The starting design is a nanobody set against a mainly helical surface of an Hpt domain-containing protein from Rhabdonatronobacter sediminivivens. No experiments were used: all structures and effects on binding are computational predictions.

Target: METSGNHSDEPGFCRESLEEFVSVMGEARASEWLDALAERLSSAFEDRNGDPSEIRNMAHSTVSRAGTLGFMELANRCAKLEQAITRRRNYVEELEDVRDEARRVMNVLSRLRVDLKREMRPDDD

Starting nanobody: DVQLQASGGGSVQAGGSLRLSCVASQNIDDAIPVGWYRQVPGSQRERVALIVEDNANYAGSVEGRFTISRDNAKNSIYLQMNNLKPEDSAVYYCRAVGNGHYWGQGTQVTVSS

A model of the two together, with the target as the first chain:
Amino acid sequence: METSGNHSDEPGFCRESLEEFVSVMGEARASEWLDALAERLSSAFEDRNGDPSEIRNMAHSTVSRAGTLGFMELANRCAKLEQAITRRRNYVEELEDVRDEARRVMNVLSRLRVDLKREMRPDDD
Amino acid sequence: DVQLQASGGGSVQAGGSLRLSCVASQNIDDAIPVGWYRQVPGSQRERVALIVEDNANYAGSVEGRFTISRDNAKNSIYLQMNNLKPEDSAVYYCRAVGNGHYWGQGTQVTVSS
């Protein structure tokens, strides 16, 4: 009998995707990518009056990294934001959606980074 | 919104080789996991190979025989399949992960004894 240890995943987070990434790249590289994403999100998208082309570029670069690490809702919201700007539409709602999801993702990232670092240090001195 | 088109399947005798190709409708960032899956009727799709940047992972049943690679200039992902066995017969699908899971149409591989 398989006892599923499946806790409810956070909405918009696919744990299976993160596990796939770890299986290819290893835990150390996964920790590096999670740290880099957290650093980017700590300041990205904060300026509502920022240059639209810079906002679009940041959204574009975040889609692949977020999706790869399992943050599918963040990736989806970033894709919608990029598309709105590319099509020269009002993007205020899409930017707010990204900001909201980025805050949720930052909370998840802090938990995941602690968990991964614990596993990488089996011989804690 | 990435469209993927898989091709290169066919019939081959055991011990033979095939090369599958998957062409994407747009550039796929190296950071995006891309891979090949296969499905035999009545079973779930199983992962065969996955690549992120320059790192690859393979199912144990194909390790040493199959090689995944990509050519970003052609927006293409490949699966070189050597020393094919009858149990490799399946429909093969390519997949990319972005803001969702994007699948190609399947391509049939049939390996005869």

Numbering runs sequentially along each chain, not by an antibody scheme. The nanobody's CDR1 lies over target W33, S64, R65 and T68. CDR2 covers the hydrophobic target residues F21, V24 and M25, while CDR3 reaches M72, A75, N76 and A79. Target E20 forms salt bridges with binder R47 and R95 and a hydrogen bond with binder Y37.

Every substitution is in the binder. Each design is built from and compared with the template, the best design so far.

Design 1. What does L50Y+E53G+N55Y+R95F do to the starting design?

Result: It is predicted to be severely damaging. In the template, L50 rests against target E20 and V24, N55 touches V24 and M25, and E53 and R95 form salt bridges with target R29 and E20. The variant cannot be placed reliably. Removing both charges while adding bulky rings is a plausible cause, but no one substitution can be blamed.

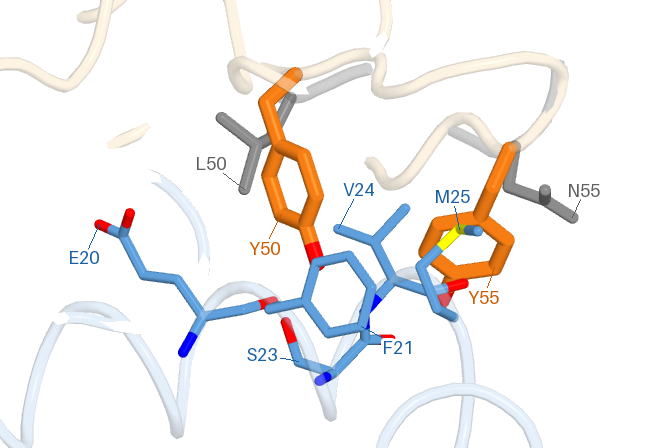
L50Y and N55Y near target E20, F21, V24 and M25, with the variant laid onto the template's pose; old side chains are gray, new ones orange and target residues blue. Only one of the repeated predictions is pictured each time, with dashes for its possible hydrogen bonds; some don't hold up in repeat predictions, and the text doesn't count them.

Design 2. How does N55G+H101Y fare?

Result: The pair is predicted to diminish binding sharply. Glycine removes the CDR2 side chain that meets target V24 and M25, and tyrosine enlarges the CDR3 residue beside target M72. Lost contact or crowding could be responsible, but without a dependable pose the cause stays open.

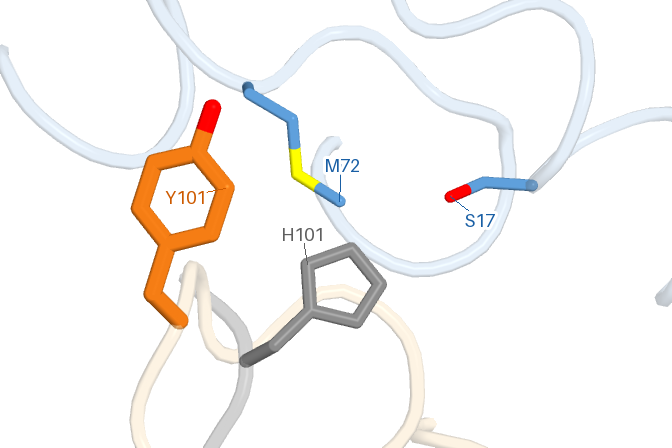
H101Y near target S17 and M72, with the variant laid onto the template's pose.

Design 3. What happens with N55Q?

Result: It is predicted to be tolerated, with little change. Glutamine keeps the amide on a longer arm and still touches target M25, though no longer V24. The exact reach of the amide seems unimportant, and the template stays.

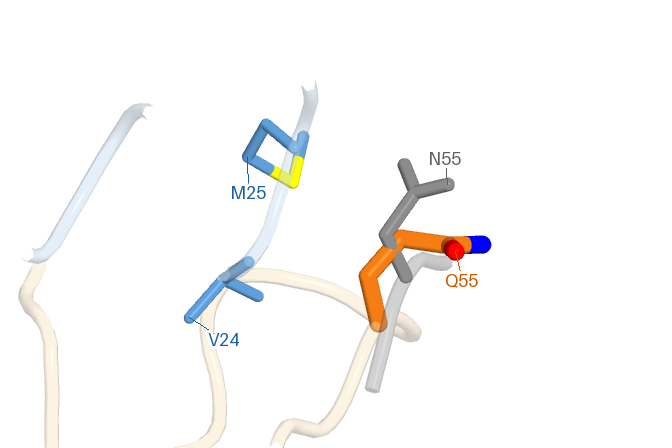
N55Q beside target V24 and M25.

Design 4. What is the effect of D29L+I32G+V52D+E53G?

Result: The set is predicted to be highly damaging, and no reliable pose emerges. It removes the D29 hydrogen bond and I32 contact with target S64, along with E53's salt bridge. It also puts a carboxylate where V52 nestles against target F21, V24 and M25. Burying a charge there should be costly, although this design does not isolate that effect.

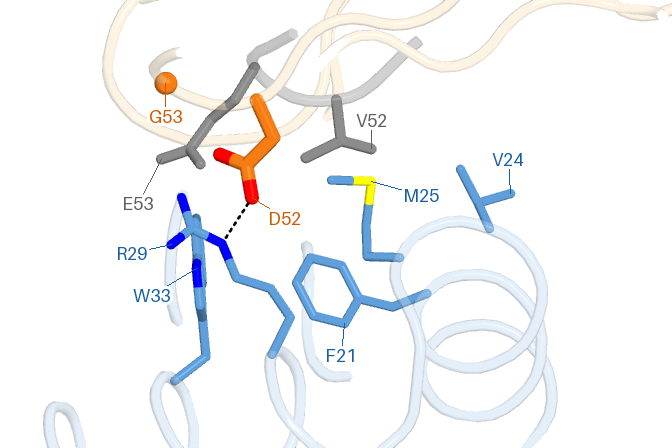
V52D and E53G with target F21, V24, M25, R29 and W33.

Design 5. What follows from E53D?

Result: Binding is predicted to diminish. E53 in CDR2 pairs with target R29 and leans on W33, whereas D53 holds no lasting target contact. Aspartate has the same charge but is one methylene shorter, so the likely problem is reach.

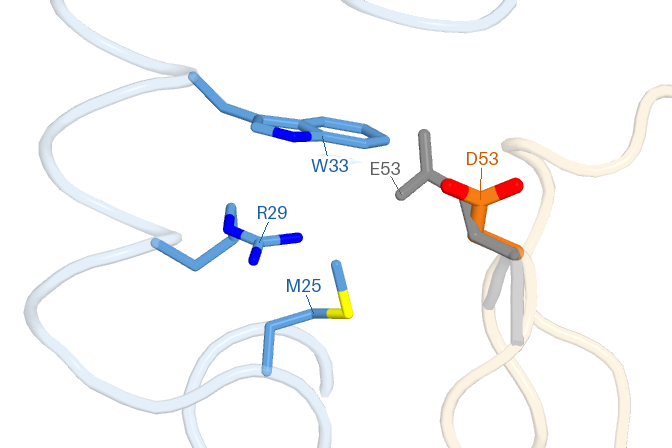
E53D near target M25, R29 and W33.

Design 6. How does P33D+L50A compare with the template?

Result: It is predicted to diminish binding greatly. Binder P33 sits against target T68, and L50 against E20 and V24. Aspartate may bring unwelcome charge near E20, and alanine may leave a gap over V24. The variant's placement is too uncertain to test either idea.

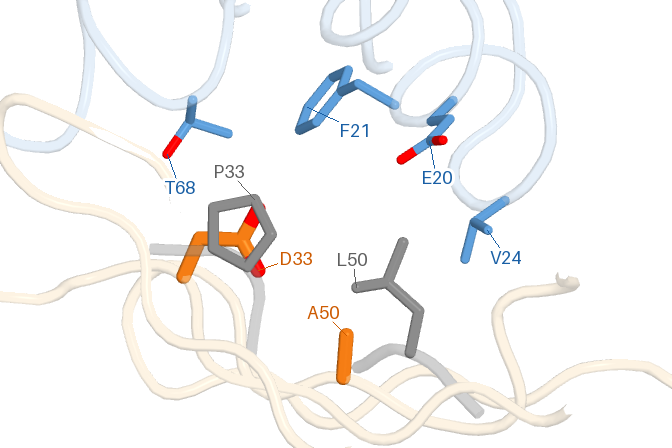
P33D and L50A with target E20, F21, V24 and T68.

Design 7. What does G98Y do in CDR3?

Result: This substitution is predicted to be advantageous. Glycine only grazes target V63, G67, M72 and A75, while tyrosine makes firm contact with V63. Binder H101 also gains a hydrogen bond to target S17. The ring probably fills unused space over a nonpolar side chain. G98Y joins the template.

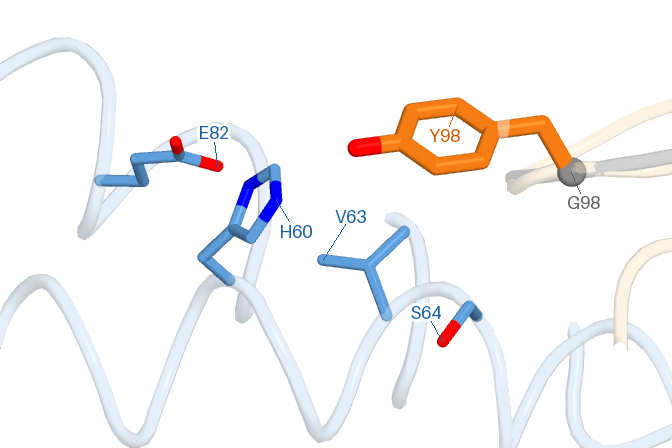
G98Y with target H60, V63, S64 and E82.

Design 8. What comes of A31N in CDR1?

Result: It is predicted to be damaging. Asparagine keeps the backbone hydrogen bond to target T68 and adds a bond to S64. However, alanine's contact with target W33 disappears, and binder I32 leaves S64. The new polar bond apparently does not repay the lost packing.

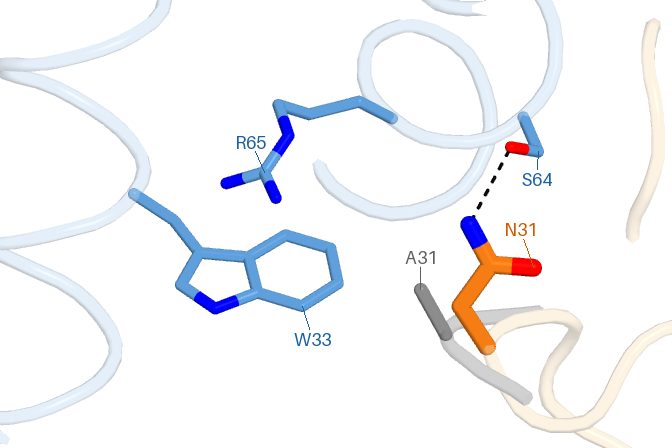
A31N among target W33, S64 and R65.

Design 9. How does the template respond to N55F+N99T?

Result: The pair is predicted to boost binding. N55 touches only target M25 in this template, and phenylalanine extends the contact to R29. A ring suits both methionine and arginine's flat guanidinium group. In CDR3, T99 stays against target A75 and N76, now bonding to N76 through its backbone. The credit cannot be divided, and both substitutions enter the template.

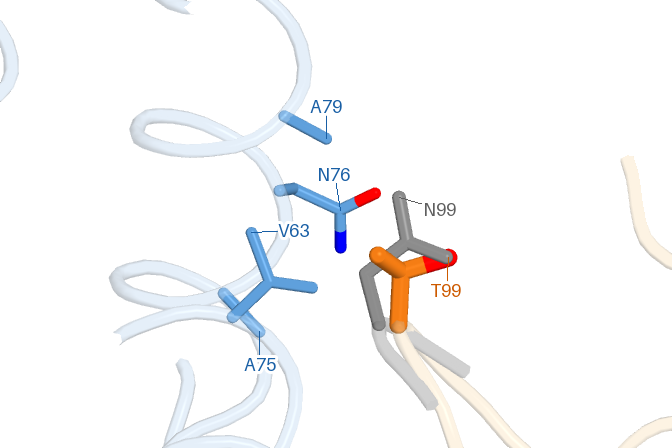
N99T beside target V63, A75, N76 and A79.

Design 10. What about D29S+A31S+I32L+N57R?

Result: The combination is predicted to diminish binding. S29 merely brushes target S64, to which D29 hydrogen-bonds. S31 keeps target W33 and T68 but loses R65, and binder T99 loses its backbone bond to N76. L32 and R57 preserve their predecessors' contacts. The cost may come from several small losses with nothing gained.

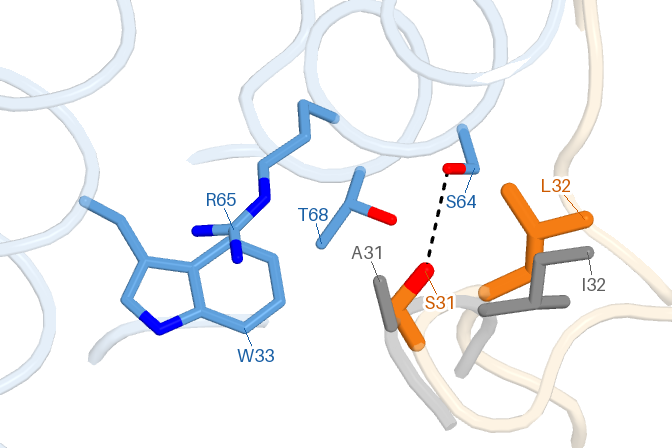
A31S and I32L with target W33, S64, R65 and T68.

Design 11. What does D29S do alone?

Result: It is predicted to be strongly damaging. The hydrogen bond to target S64 goes, and CDR1 rearranges: A31 loses target W33 and T68, while I32 takes over the T68 backbone bond. F55 also leaves target R29. D29 seems to help hold this version of the loop in place. The milder loss in design 10 suggests that its importance depends on the neighbouring residues.

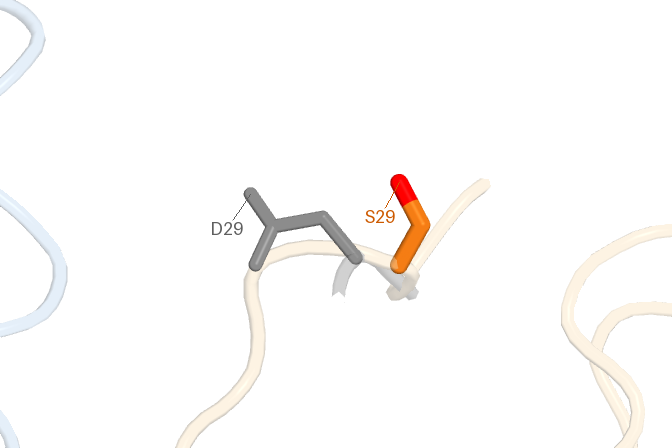
D29S, with the old binder laid onto the new pose and no target residue close enough to draw.

Design 12. How does D29S+N57D perform?

Result: A large drop in binding is predicted. S29 again lacks a stable contact, and A31 and F55 suffer the same losses. In CDR2, D57 stays on target V24 but lacks asparagine's hydrogen bond to the S23 backbone. New contacts from binder D30, I32 and H101, to target H60, T68 and M72 respectively, do not make up the difference.

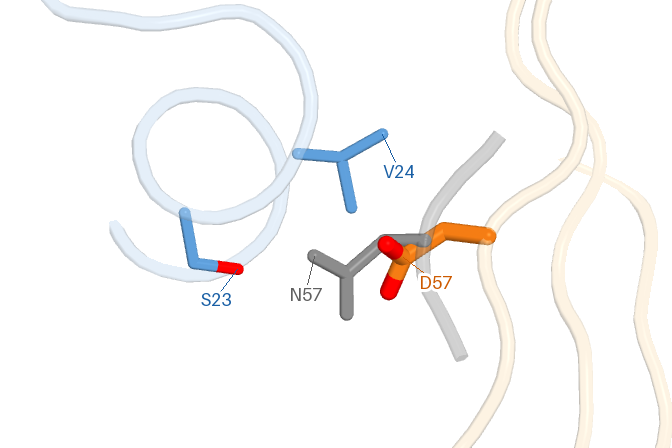
N57D, in the paired variant, beside target S23 and V24.

Design 13. And N57D by itself?

Result: It is predicted to be tolerated, leaving the template unchanged. Aspartate cannot donate a side-chain hydrogen bond to the target S23 backbone, but it keeps the V24 contact. That bond appears dispensable, which points to D29S as the main cost in design 12.

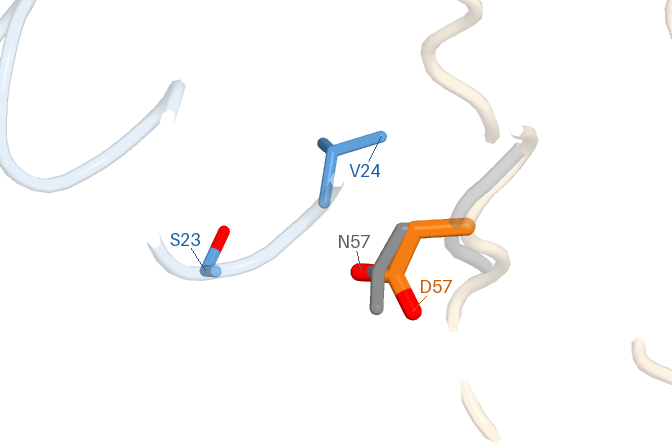
N57D alone, beside target S23 and V24.

Design 14. What is the outcome of I28G+D29S+P33L+H101I?

Result: Together they are predicted to be advantageous. L33 reaches target E20 and F21, where proline touched T68. Binder A31 again loses W33 and T68, but now I32 settles against target W33 and R65, and D30's backbone bonds to S64. Neither G28 nor S29 holds the target. I101 gives up histidine's bond to target S17 and only skims C14 and M72.

Leucine's hydrophobic reach and glycine's flexibility may let CDR1 adopt a fit that no longer needs D29, though no substitution's share is isolated. All four pass into the template.

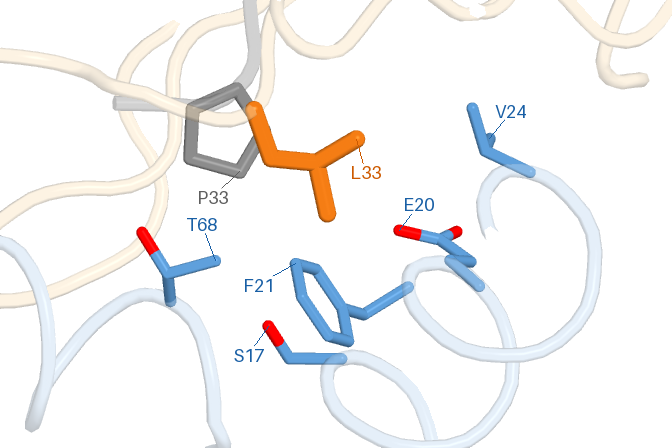
P33L with target S17, E20, F21, V24 and T68.

Design 15. Where does N57T+T99D lead?

Result: It is predicted to be damaging. T57 keeps target V24 but loses S23. D99 touches target A75 and A79, giving up the contact and backbone bond with N76. Binder F55 also slips off V24, while V97 and I101 gain contacts with target G67 and M72. Since the S23 bond was dispensable earlier, a charge beside the alanines and the loss of N76 are the likelier costs, though this remains an inference.

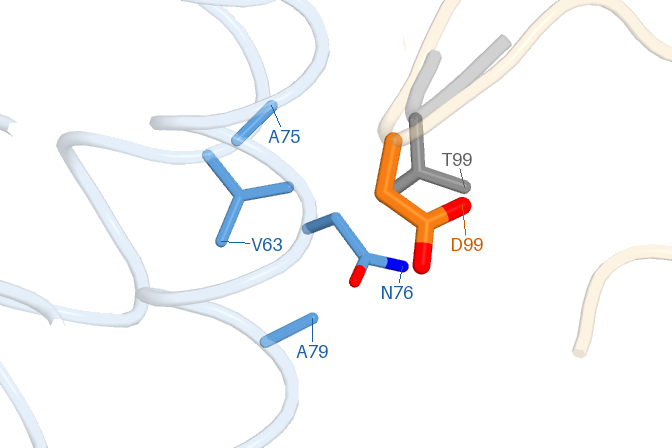
T99D near target V63, A75, N76 and A79.

Design 16. What does F55Y do?

Result: Tyrosine is predicted to be tolerated, with no clear gain. It stays against target M25 and R29 and adds a hydrogen bond to R29, but loses phenylalanine's contact with V24. The changes may roughly cancel, and the template keeps F55.

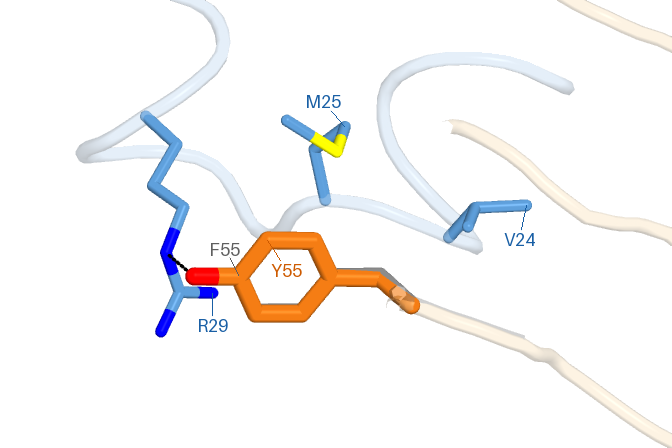
F55Y with target V24, M25 and R29.

The best design overall is design 14, carrying I28G+D29S+P33L+N55F+G98Y+N99T+H101I. It is predicted to bind far better than the starting nanobody, and its interface is modelled with confidence.

Final nanobody: DVQLQASGGGSVQAGGSLRLSCVASQNGSDAILVGWYRQVPGSQRERVALIVEDFANYAGSVEGRFTISRDNAKNSIYLQMNNLKPEDSAVYYCRAVYTGIYWGQGTQVTVSS

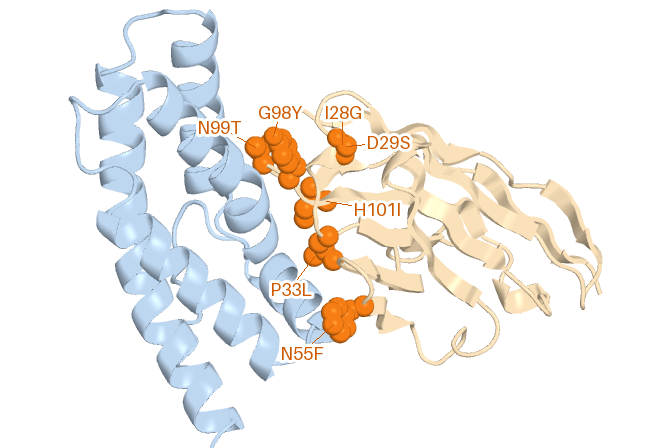
The final complex, with the target pale blue, the binder pale orange and side chains that differ from the start as orange spheres.

For this target, the predictions favor nonpolar coverage of F21, V24 and M25. Binder L33, L50 and V52 supply aliphatic side chains there, and position 55 takes an aromatic ring, phenylalanine or tyrosine, that extends to target R29. Target E20 keeps polar partners in binder Y37 and R95. CDR3 does well with a ring at 98 against target V63 and S64, and a small neutral residue at 99 that bonds to N76. In CDR1, the favored arrangement lays hydrophobic I32 across target W33, S64, R65 and T68, with the D30 backbone bonded to S64.

The predictions argue against shortening E53 to aspartate where it pairs with target R29, against asparagine at 31 in the original loop, and against D29S without supporting changes. Acidic residues at 33, 52 or 99 and the loss of L50 or R95 are also suspect, though they appear only in combinations. Throughout, an added hydrogen bond brings no predicted gain when nonpolar contact is lost in exchange.